# Shaping a minibinder against UreE

The target, urease accessory protein UreE from Sphingobacterium: MIFIEKLPQDLVVQQNEVDFLELEWYEVNRTYLKRKTVLGVPVKIQWTEKLTLQDGQVIYQDEGVSIRIRIKECLCILLTSDSIHTIGKFCYDVGNRHLPIFQVSDQRIAVSYDARLFQALKEKYEDQVVLEEMKLLPNTALKAFGNFI

The starting design, a 73-residue minibinder: NSPGMSPEEIAEEAKDLIYMMLDTISKIEDAAEQLKEAIKEGNERAVEYLLRKIEEYVVELNDKFNELVELLQ

Backbone model:
């Protein structure tokens, strides 16, 4: 069992085995997690401060092993448009659902799959909205106004 | 068998495992509701995805249960 309360302060440049702790996109900000890594190592995380974990982030390192976060792909509703008006309407439509909105690129906006939401968005946006499995990365999320740390 | 753990430490670890199992059960319930809606809509892509997610959660739940049993032996 590896116990983790803080991120590693000084990262050693590789030469260790690299292992991964796989997380769902919505688990990156939990203060407590108990899980096995990809290689089967049991890990107990209890952060002493509020953190948002990033994909590929090193959470543990010693002389033998380095454990990195790997965010799992999930099914996403993806809007593709070159129109700022269309993007704005999509973000407004989704914003009423309390789901995070991710800007994948300038023309690609993603939200996690929800069946009723997809049905409604597909009806309105038609071919501009598709389903795709991808990583929803925390650093691409649109932050809500008034969200002071 | 839990060598080097006090009865209080064992009880606290067991409680943590049970709470995590309840969290996993909640994920299964949410996925089942989404699966019902995906089936009604004929969304085969979503159905396949949701079945895969439920399988993953069931494996996770079973692993936590086995850990609980091992802790209490």
């Amino acid at each position: 069992m590896i116990f983790i309360e803080k991120l590693p302060q000084d990262l050693v440049v590789q030469q260790n085995e690299v292992d991964f702790l796989e997380l769902e996109w919505y688990e990156v900000n939990r203060t407590y997690l108990k899980r096995k890594t990809v290689l089967g190592v049991p890990v107990k995380i209890q952060w002493t401060e509020k953190l948002t974990l990033q994909d590929g982030q090193v959470i543990y390192q010693d002389e033998g092993v380095s454990i990195r976060i790997r965010i799992k792909e999930c099914l996403c509703i993806l809007l593709t448009s070159d129109s700022i008006h269309t993007i704005g309407k999509f973000c407004y439509d989704v914003g009423n659902r309390h789901l995070p909105i991710f800007q994948v690129s300038d023309q690609r906006i993603a939200v996690s799959y929800d069946a009723r939401l997809f049905q409604a968005l597909k009806e309105k946006y038609e071919d501009q909205v598709v389903l795709e499995e991808m990583k929803l990365l925390p650093n691409t999320a649109l932050k809500a106004f008034g969200n002071f740390i | 068998n839990s060598p080097g753990m006090s009865p209080e430490e064992i009880a606290e670890e067991a409680k943590d495992l049970i709470y995590m199992m309840l969290d996993t059960i909640s994920k299964i319930e949410d996925a089942a509701e989404q699966l019902k809606e995906a089936i009604k809509e004929g969304n085969e892509r979503a159905v396949e995805y949701l079945l895969r997610k439920i399988e993953e959660y069931v494996v996770e739940l079973n692993d936590k249960f086995n850990e609980l049993v091992e802790l209490l032996q």

Two binder helices lay across a site that mixed charged and nonpolar surface. One part of the target offered basic R30, K34 and R35 alongside aromatic Y26 and Y32. Another offered nonpolar C74, L75 and Y113, with acidic E133 and the stretch from D114 to Q119 nearby.

Every structure and binding outcome described here was computed, not measured. Each round mutated the parent, the best design up to that point.

## 1. Q34D + K53Y

This pair produced a large predicted loss. In the parent, binder Q34 hydrogen-bonded to target D114 and the backbone of A115, while binder K53 formed a salt bridge with target E24. The variant could not be placed reliably. Repulsion between the new aspartate and target D114 was a plausible cause, as was removal of the bridge.

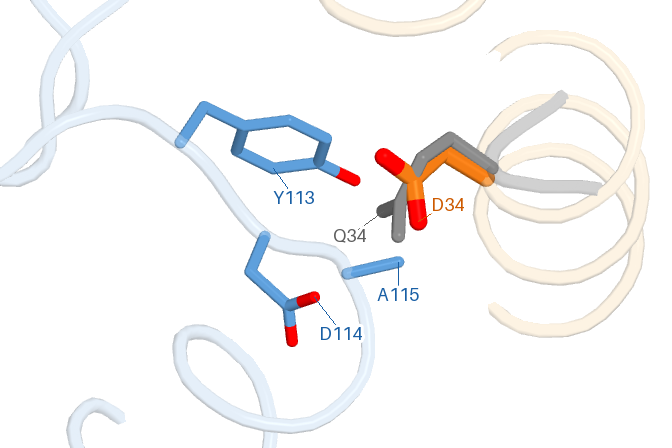
Q34D laid onto the parent's pose near target Y113, D114 and A115, with the old side chain gray, the new one orange and target residues blue. Throughout, dashed lines are the polar contacts of just the one model drawn; a bond that most other predictions lack is treated as absent in the text.

## 2. A46F + Y57L

A large predicted loss followed. Binder A46 had rested against target Y113, whereas binder Y57 only grazed target E24 and Y26. No trustworthy pose emerged. Phenylalanine may have been too bulky for the alanine's space, though neither mutation was tested alone.

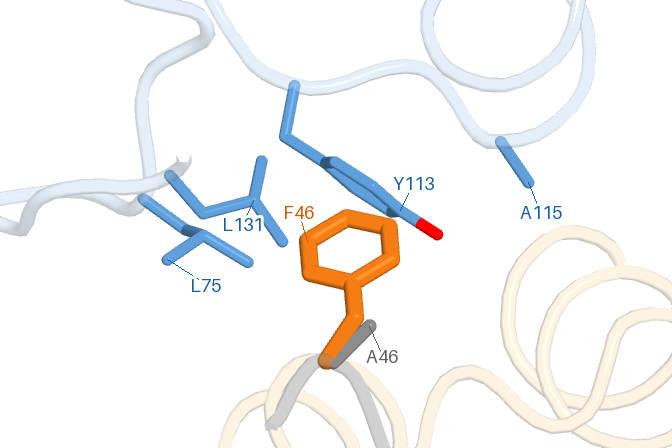
A46F laid onto the parent's pose among target L75, Y113, A115 and L131.

## 3. Y19D + Y57F

These mutations gave a predicted gain, and the variant became the parent. Binder position 19 had no stable target contact before or after, and F57 brushed target E24 and Y26 as lightly as the tyrosine had. The contacts did not explain the gain.

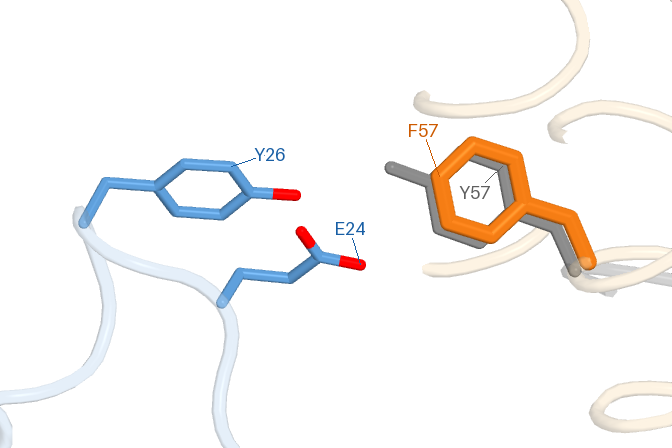
Y57F beside target E24 and Y26.

## 4. M20L + Q34N + E41Q + K64L

The result was a predicted gain, and all four were carried forward. Binder Q41 kept the packing against target Q119 and added hydrogen bonds to it and to the A115 backbone. An amide can donate a hydrogen bond to a backbone carbonyl, which a carboxylate cannot.

Binder L20 reached target Y32 as well as K34. The shorter binder N34 kept its bond to the target A115 backbone but lost D114, and binder position 64 remained peripheral. Elsewhere, binder E13 gained a salt bridge with target K44. No single mutation could be credited.

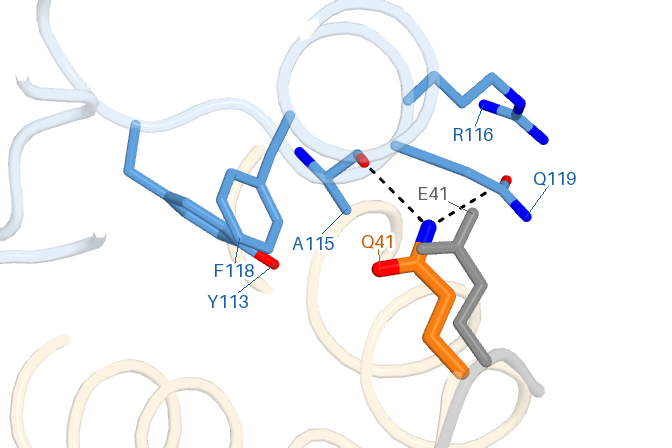
E41Q with target A115, R116 and Q119.

## 5. A38Y + R45N

Together these caused a large predicted loss. Binder A38 had sat at the edge of target Y113 and A115, and binder R45 had bonded to the target L131 backbone. The binder now adopted a different pose, with Y38 against target N29 and R30, and N45 against target G146 to F148. The tyrosine perhaps did not fit the original arrangement.

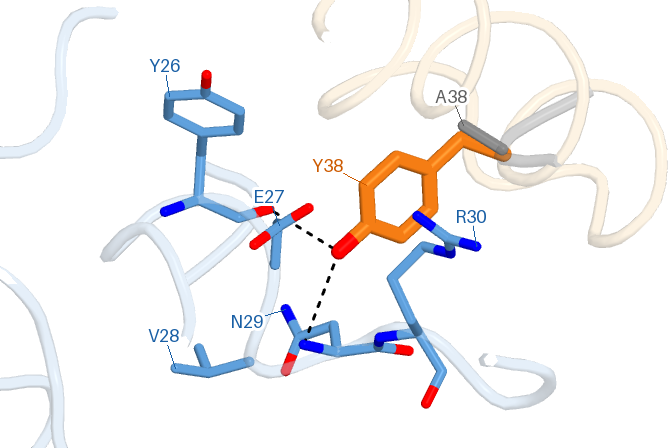
A38Y near target Y26, N29 and R30, with the parent binder laid onto the new pose.

## 6. K27V + D30Y

A predicted gain made this variant the next parent. Valine preserved the lysine's packing against target Y26 while removing a positive charge near a basic patch. Binder Y30 hydrogen-bonded to target D114, where the aspartate had found no lasting partner. Either change may have helped. Binder L20 also shifted from target K34 to L33, and binder D23 and F57 gained packing against target R30 and E24, respectively.

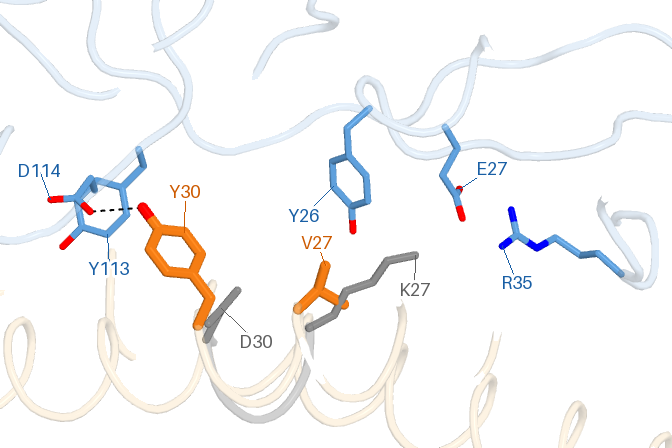
K27V and D30Y with target Y26, E27, R35, Y113 and D114.

## 7. D16N + Q41E

The prediction was essentially unchanged, so the parent stayed. Binder N16 lay against target Y32 as the aspartate had. Binder E41 still touched target Q119 but lost both hydrogen bonds, suggesting that they were dispensable here.

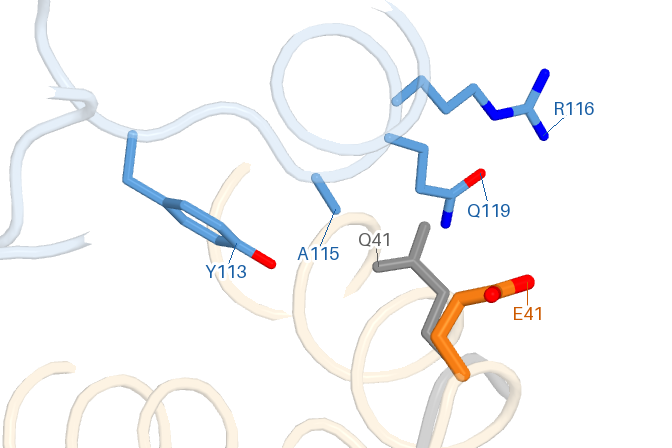
Q41E beside target A115, R116 and Q119.

## 8. Q41E + Y49L

This combination brought a predicted loss. Binder Y49 had covered target C74, L75 and E133 and hydrogen-bonded to the L75 backbone. Leucine, smaller and lacking a hydroxyl, gave up that bond and the C74 contact. Q41E shed its hydrogen bonds as in round 7, where it was tolerated, so Y49L was the likelier cause.

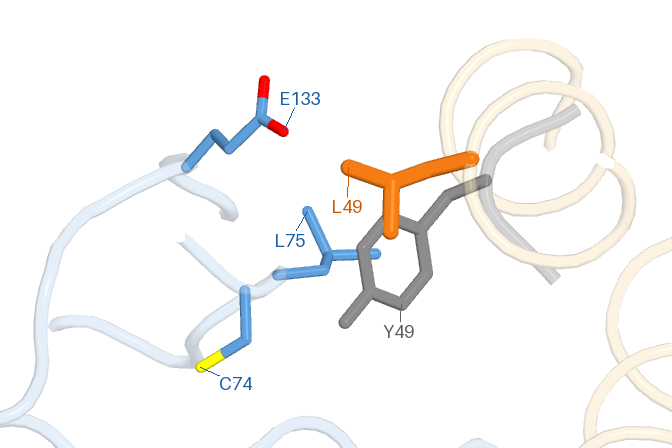
Y49L with target C74, L75 and E133.

## 9. L17F + E37N + L50Y + K53L

The predicted loss was large. Two salt bridges disappeared: binder E37 with target R116, and binder K53 with target E24. Their neutral replacements scarcely reached the target. Binder F17 retained contact with target K34 and binder Y50 settled against target Y113, but this packing apparently could not replace the charge pairs.

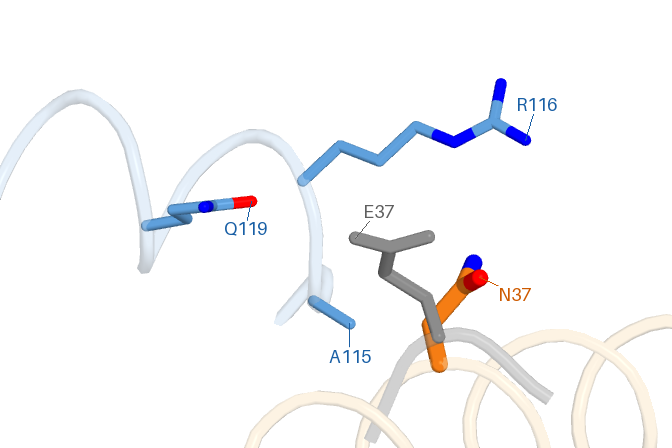
E37N near target A115, R116 and Q119.

## 10. L20Y + F57V

Neither a gain nor a loss was predicted, and the parent was kept. Binder Y20 maintained the leucine's packing against target R30, Y32 and L33 and added a hydrogen bond to R35. Binder V57 lost touch with target E24, and some packing elsewhere vanished. These effects may have cancelled.

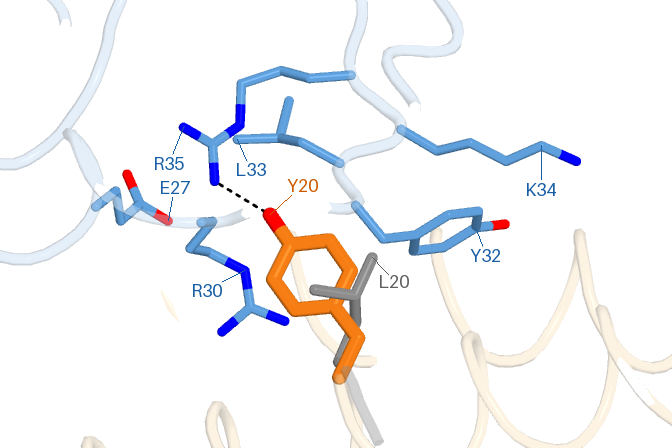
L20Y among target R30, Y32, L33 and R35.

## 11. K53E + E60D + L64F + E67M

These four led to a predicted loss. Reversing the charge at binder position 53 turned a salt bridge with target E24 into a meeting of two acids. The shorter binder D60 no longer bridged to target R35, and binder M67 touched target K34 without pairing with its charge. Binder F64 stayed marginal. Poorer charge matching was the probable explanation.

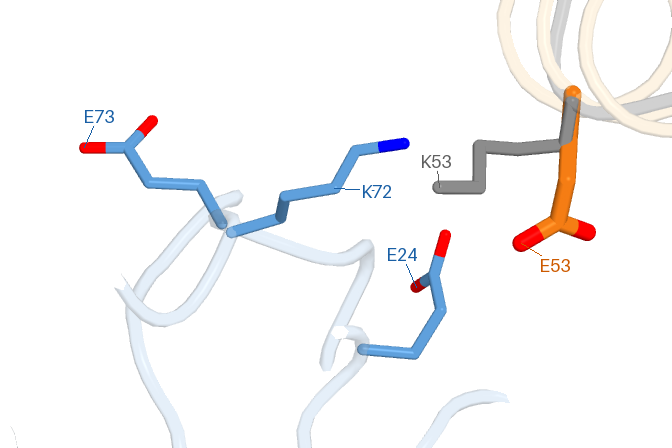
K53E with target E24, K72 and E73.

## 12. R52K + E60Y

Predicted binding held level, leaving the parent in place. Binder K52 failed to keep the arginine's bridge to target E133. Binder Y60 replaced the bridge to target R35 with packing and a hydrogen bond, and also bonded to the target K34 backbone, which may have compensated.

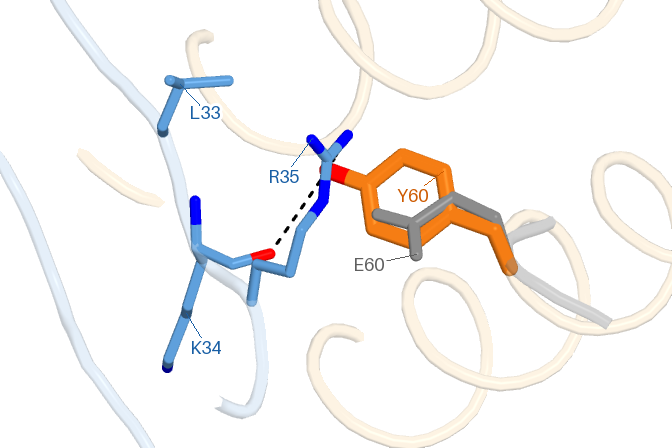
E60Y beside target L33, K34 and R35.

## 13. D16E + A46V

This pair made little predicted difference and was not adopted. Binder E16 still leaned on target Y32. Binder V46 touched target L75 in addition to Y113, so this position seemed to accept a modest increase in size.

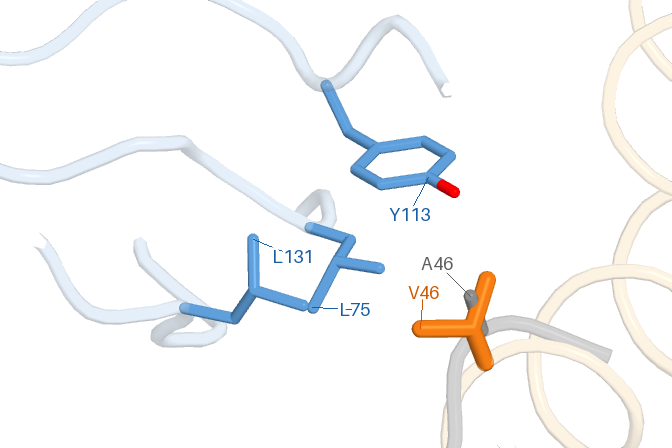
A46V among target L75, Y113 and L131.

## 14. E13K + Q41Y + L50V + R52Y

The set incurred a large predicted loss. Binder E13 had bridged to target K34 and K44 and hydrogen-bonded to Y32; lysine lost all of this and put a positive charge near K44. Binder Y41 lacked the glutamine's hydrogen bonds, and Y52 lost the bridge to target E133, although binder V50 gained packing against target Y113. The charge reversal probably contributed, but it was not isolated.

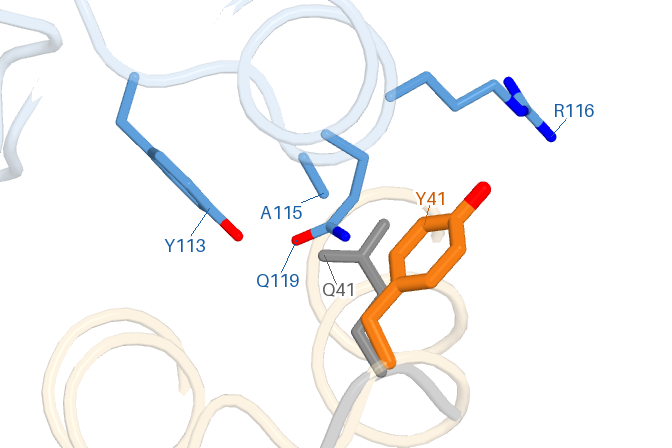
Q41Y near target A115, R116 and Q119.

## 15. D16S + E67L

The predicted outcome was neutral, and the parent remained. Serine preserved the aspartate's contact with target Y32. Leucine kept the glutamate's packing against target K34 without the salt bridge, which perhaps mattered little because binder E13 also paired with that lysine.

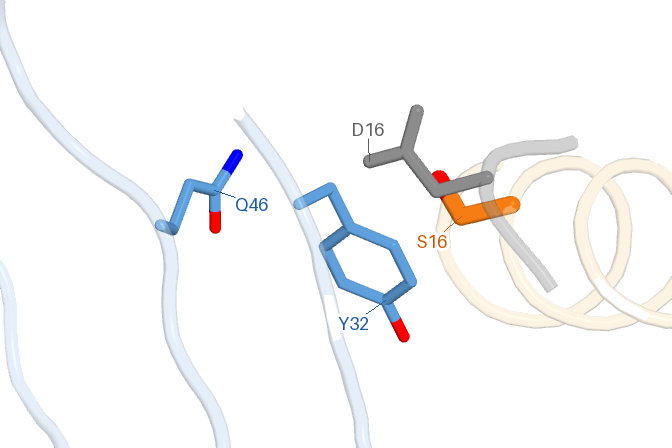
D16S with target Y32 and Q46.

## 16. E13R + D16N + R52L + F57Y

A predicted loss resulted. Binder R13 gave up the glutamate's bridges and faced target K44 with a like charge, while binder L52 lost target E133. Binder N16 stayed against target Y32, and binder Y57 traded packing against target E24 for a hydrogen bond to Y26. Since losing the E133 bridge was tolerated in round 12, suspicion fell mainly on E13R.

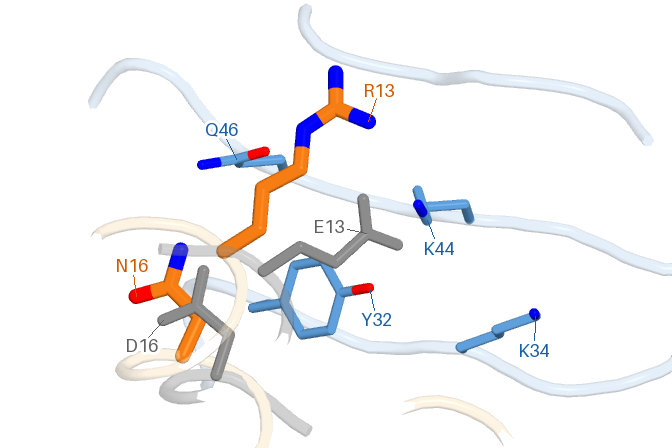
E13R and D16N near target Y32, K34, K44 and Q46.

## 17. E13F + V27I

This variant registered a predicted loss. Binder I27 met target Y26 much as valine had. Binder F13 lay against target K44 but could supply neither the glutamate's salt bridges nor its hydrogen bond. Removing the acid thus appeared costly even without introducing repulsion.

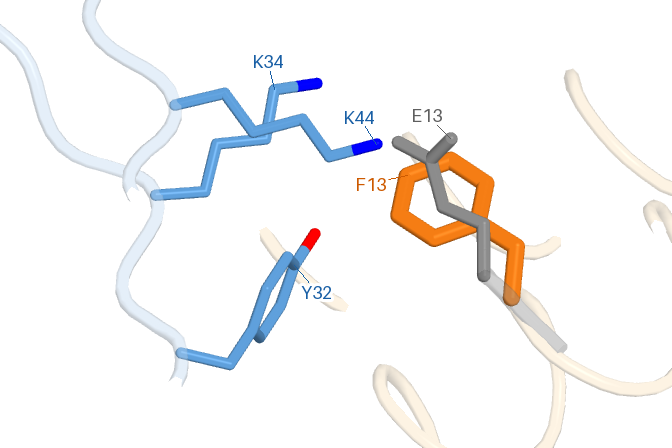
E13F beside target Y32, K34 and K44.

## The best design and what UreE wants

The best design came from round 6 and showed a large predicted gain over the start. It carried Y19D + M20L + K27V + D30Y + Q34N + E41Q + Y57F + K64L.

Its sequence: NSPGMSPEEIAEEAKDLIDLMLDTISVIEYAAENLKEAIKQGNERAVEYLLRKIEEFVVELNDLFNELVELLQ

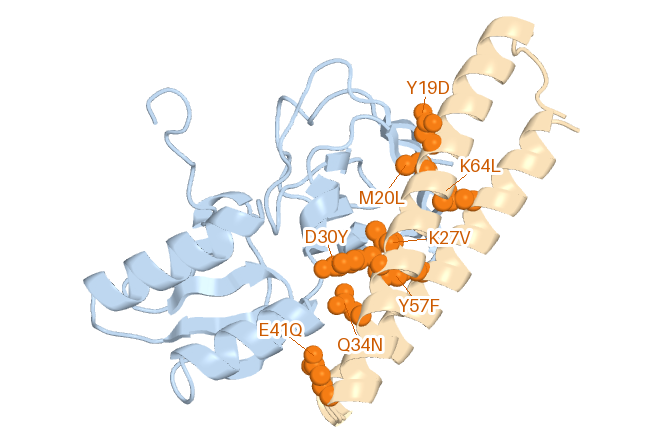
The final complex, with the target pale blue, the binder pale orange and side chains that differ from the start as orange spheres.

Because mutations came in groups, the preferences at each position are inferences. The predictions favored matched charges: an acid at binder position 13 for target K34 and K44, an acid at 37 for target R116, and a base at 53 for target E24. They also favored tyrosine at binder position 49, packing against target C74 and L75 while bonding to the backbone.

The favored design supported these contacts with leucine at 20 against target Y32 and L33, valine at 27 against target Y26, tyrosine at 30 for target D114, and a neutral amide at 34 for the target A115 backbone. Binder positions 16 and 67 were more forgiving, and 60 accepted glutamate or tyrosine against target R35.

The predictions argued against bulky aromatics at binder positions 38 and 46, an acid at 34, and trading the charges at 13, 37 or 53 for neutral or opposite ones.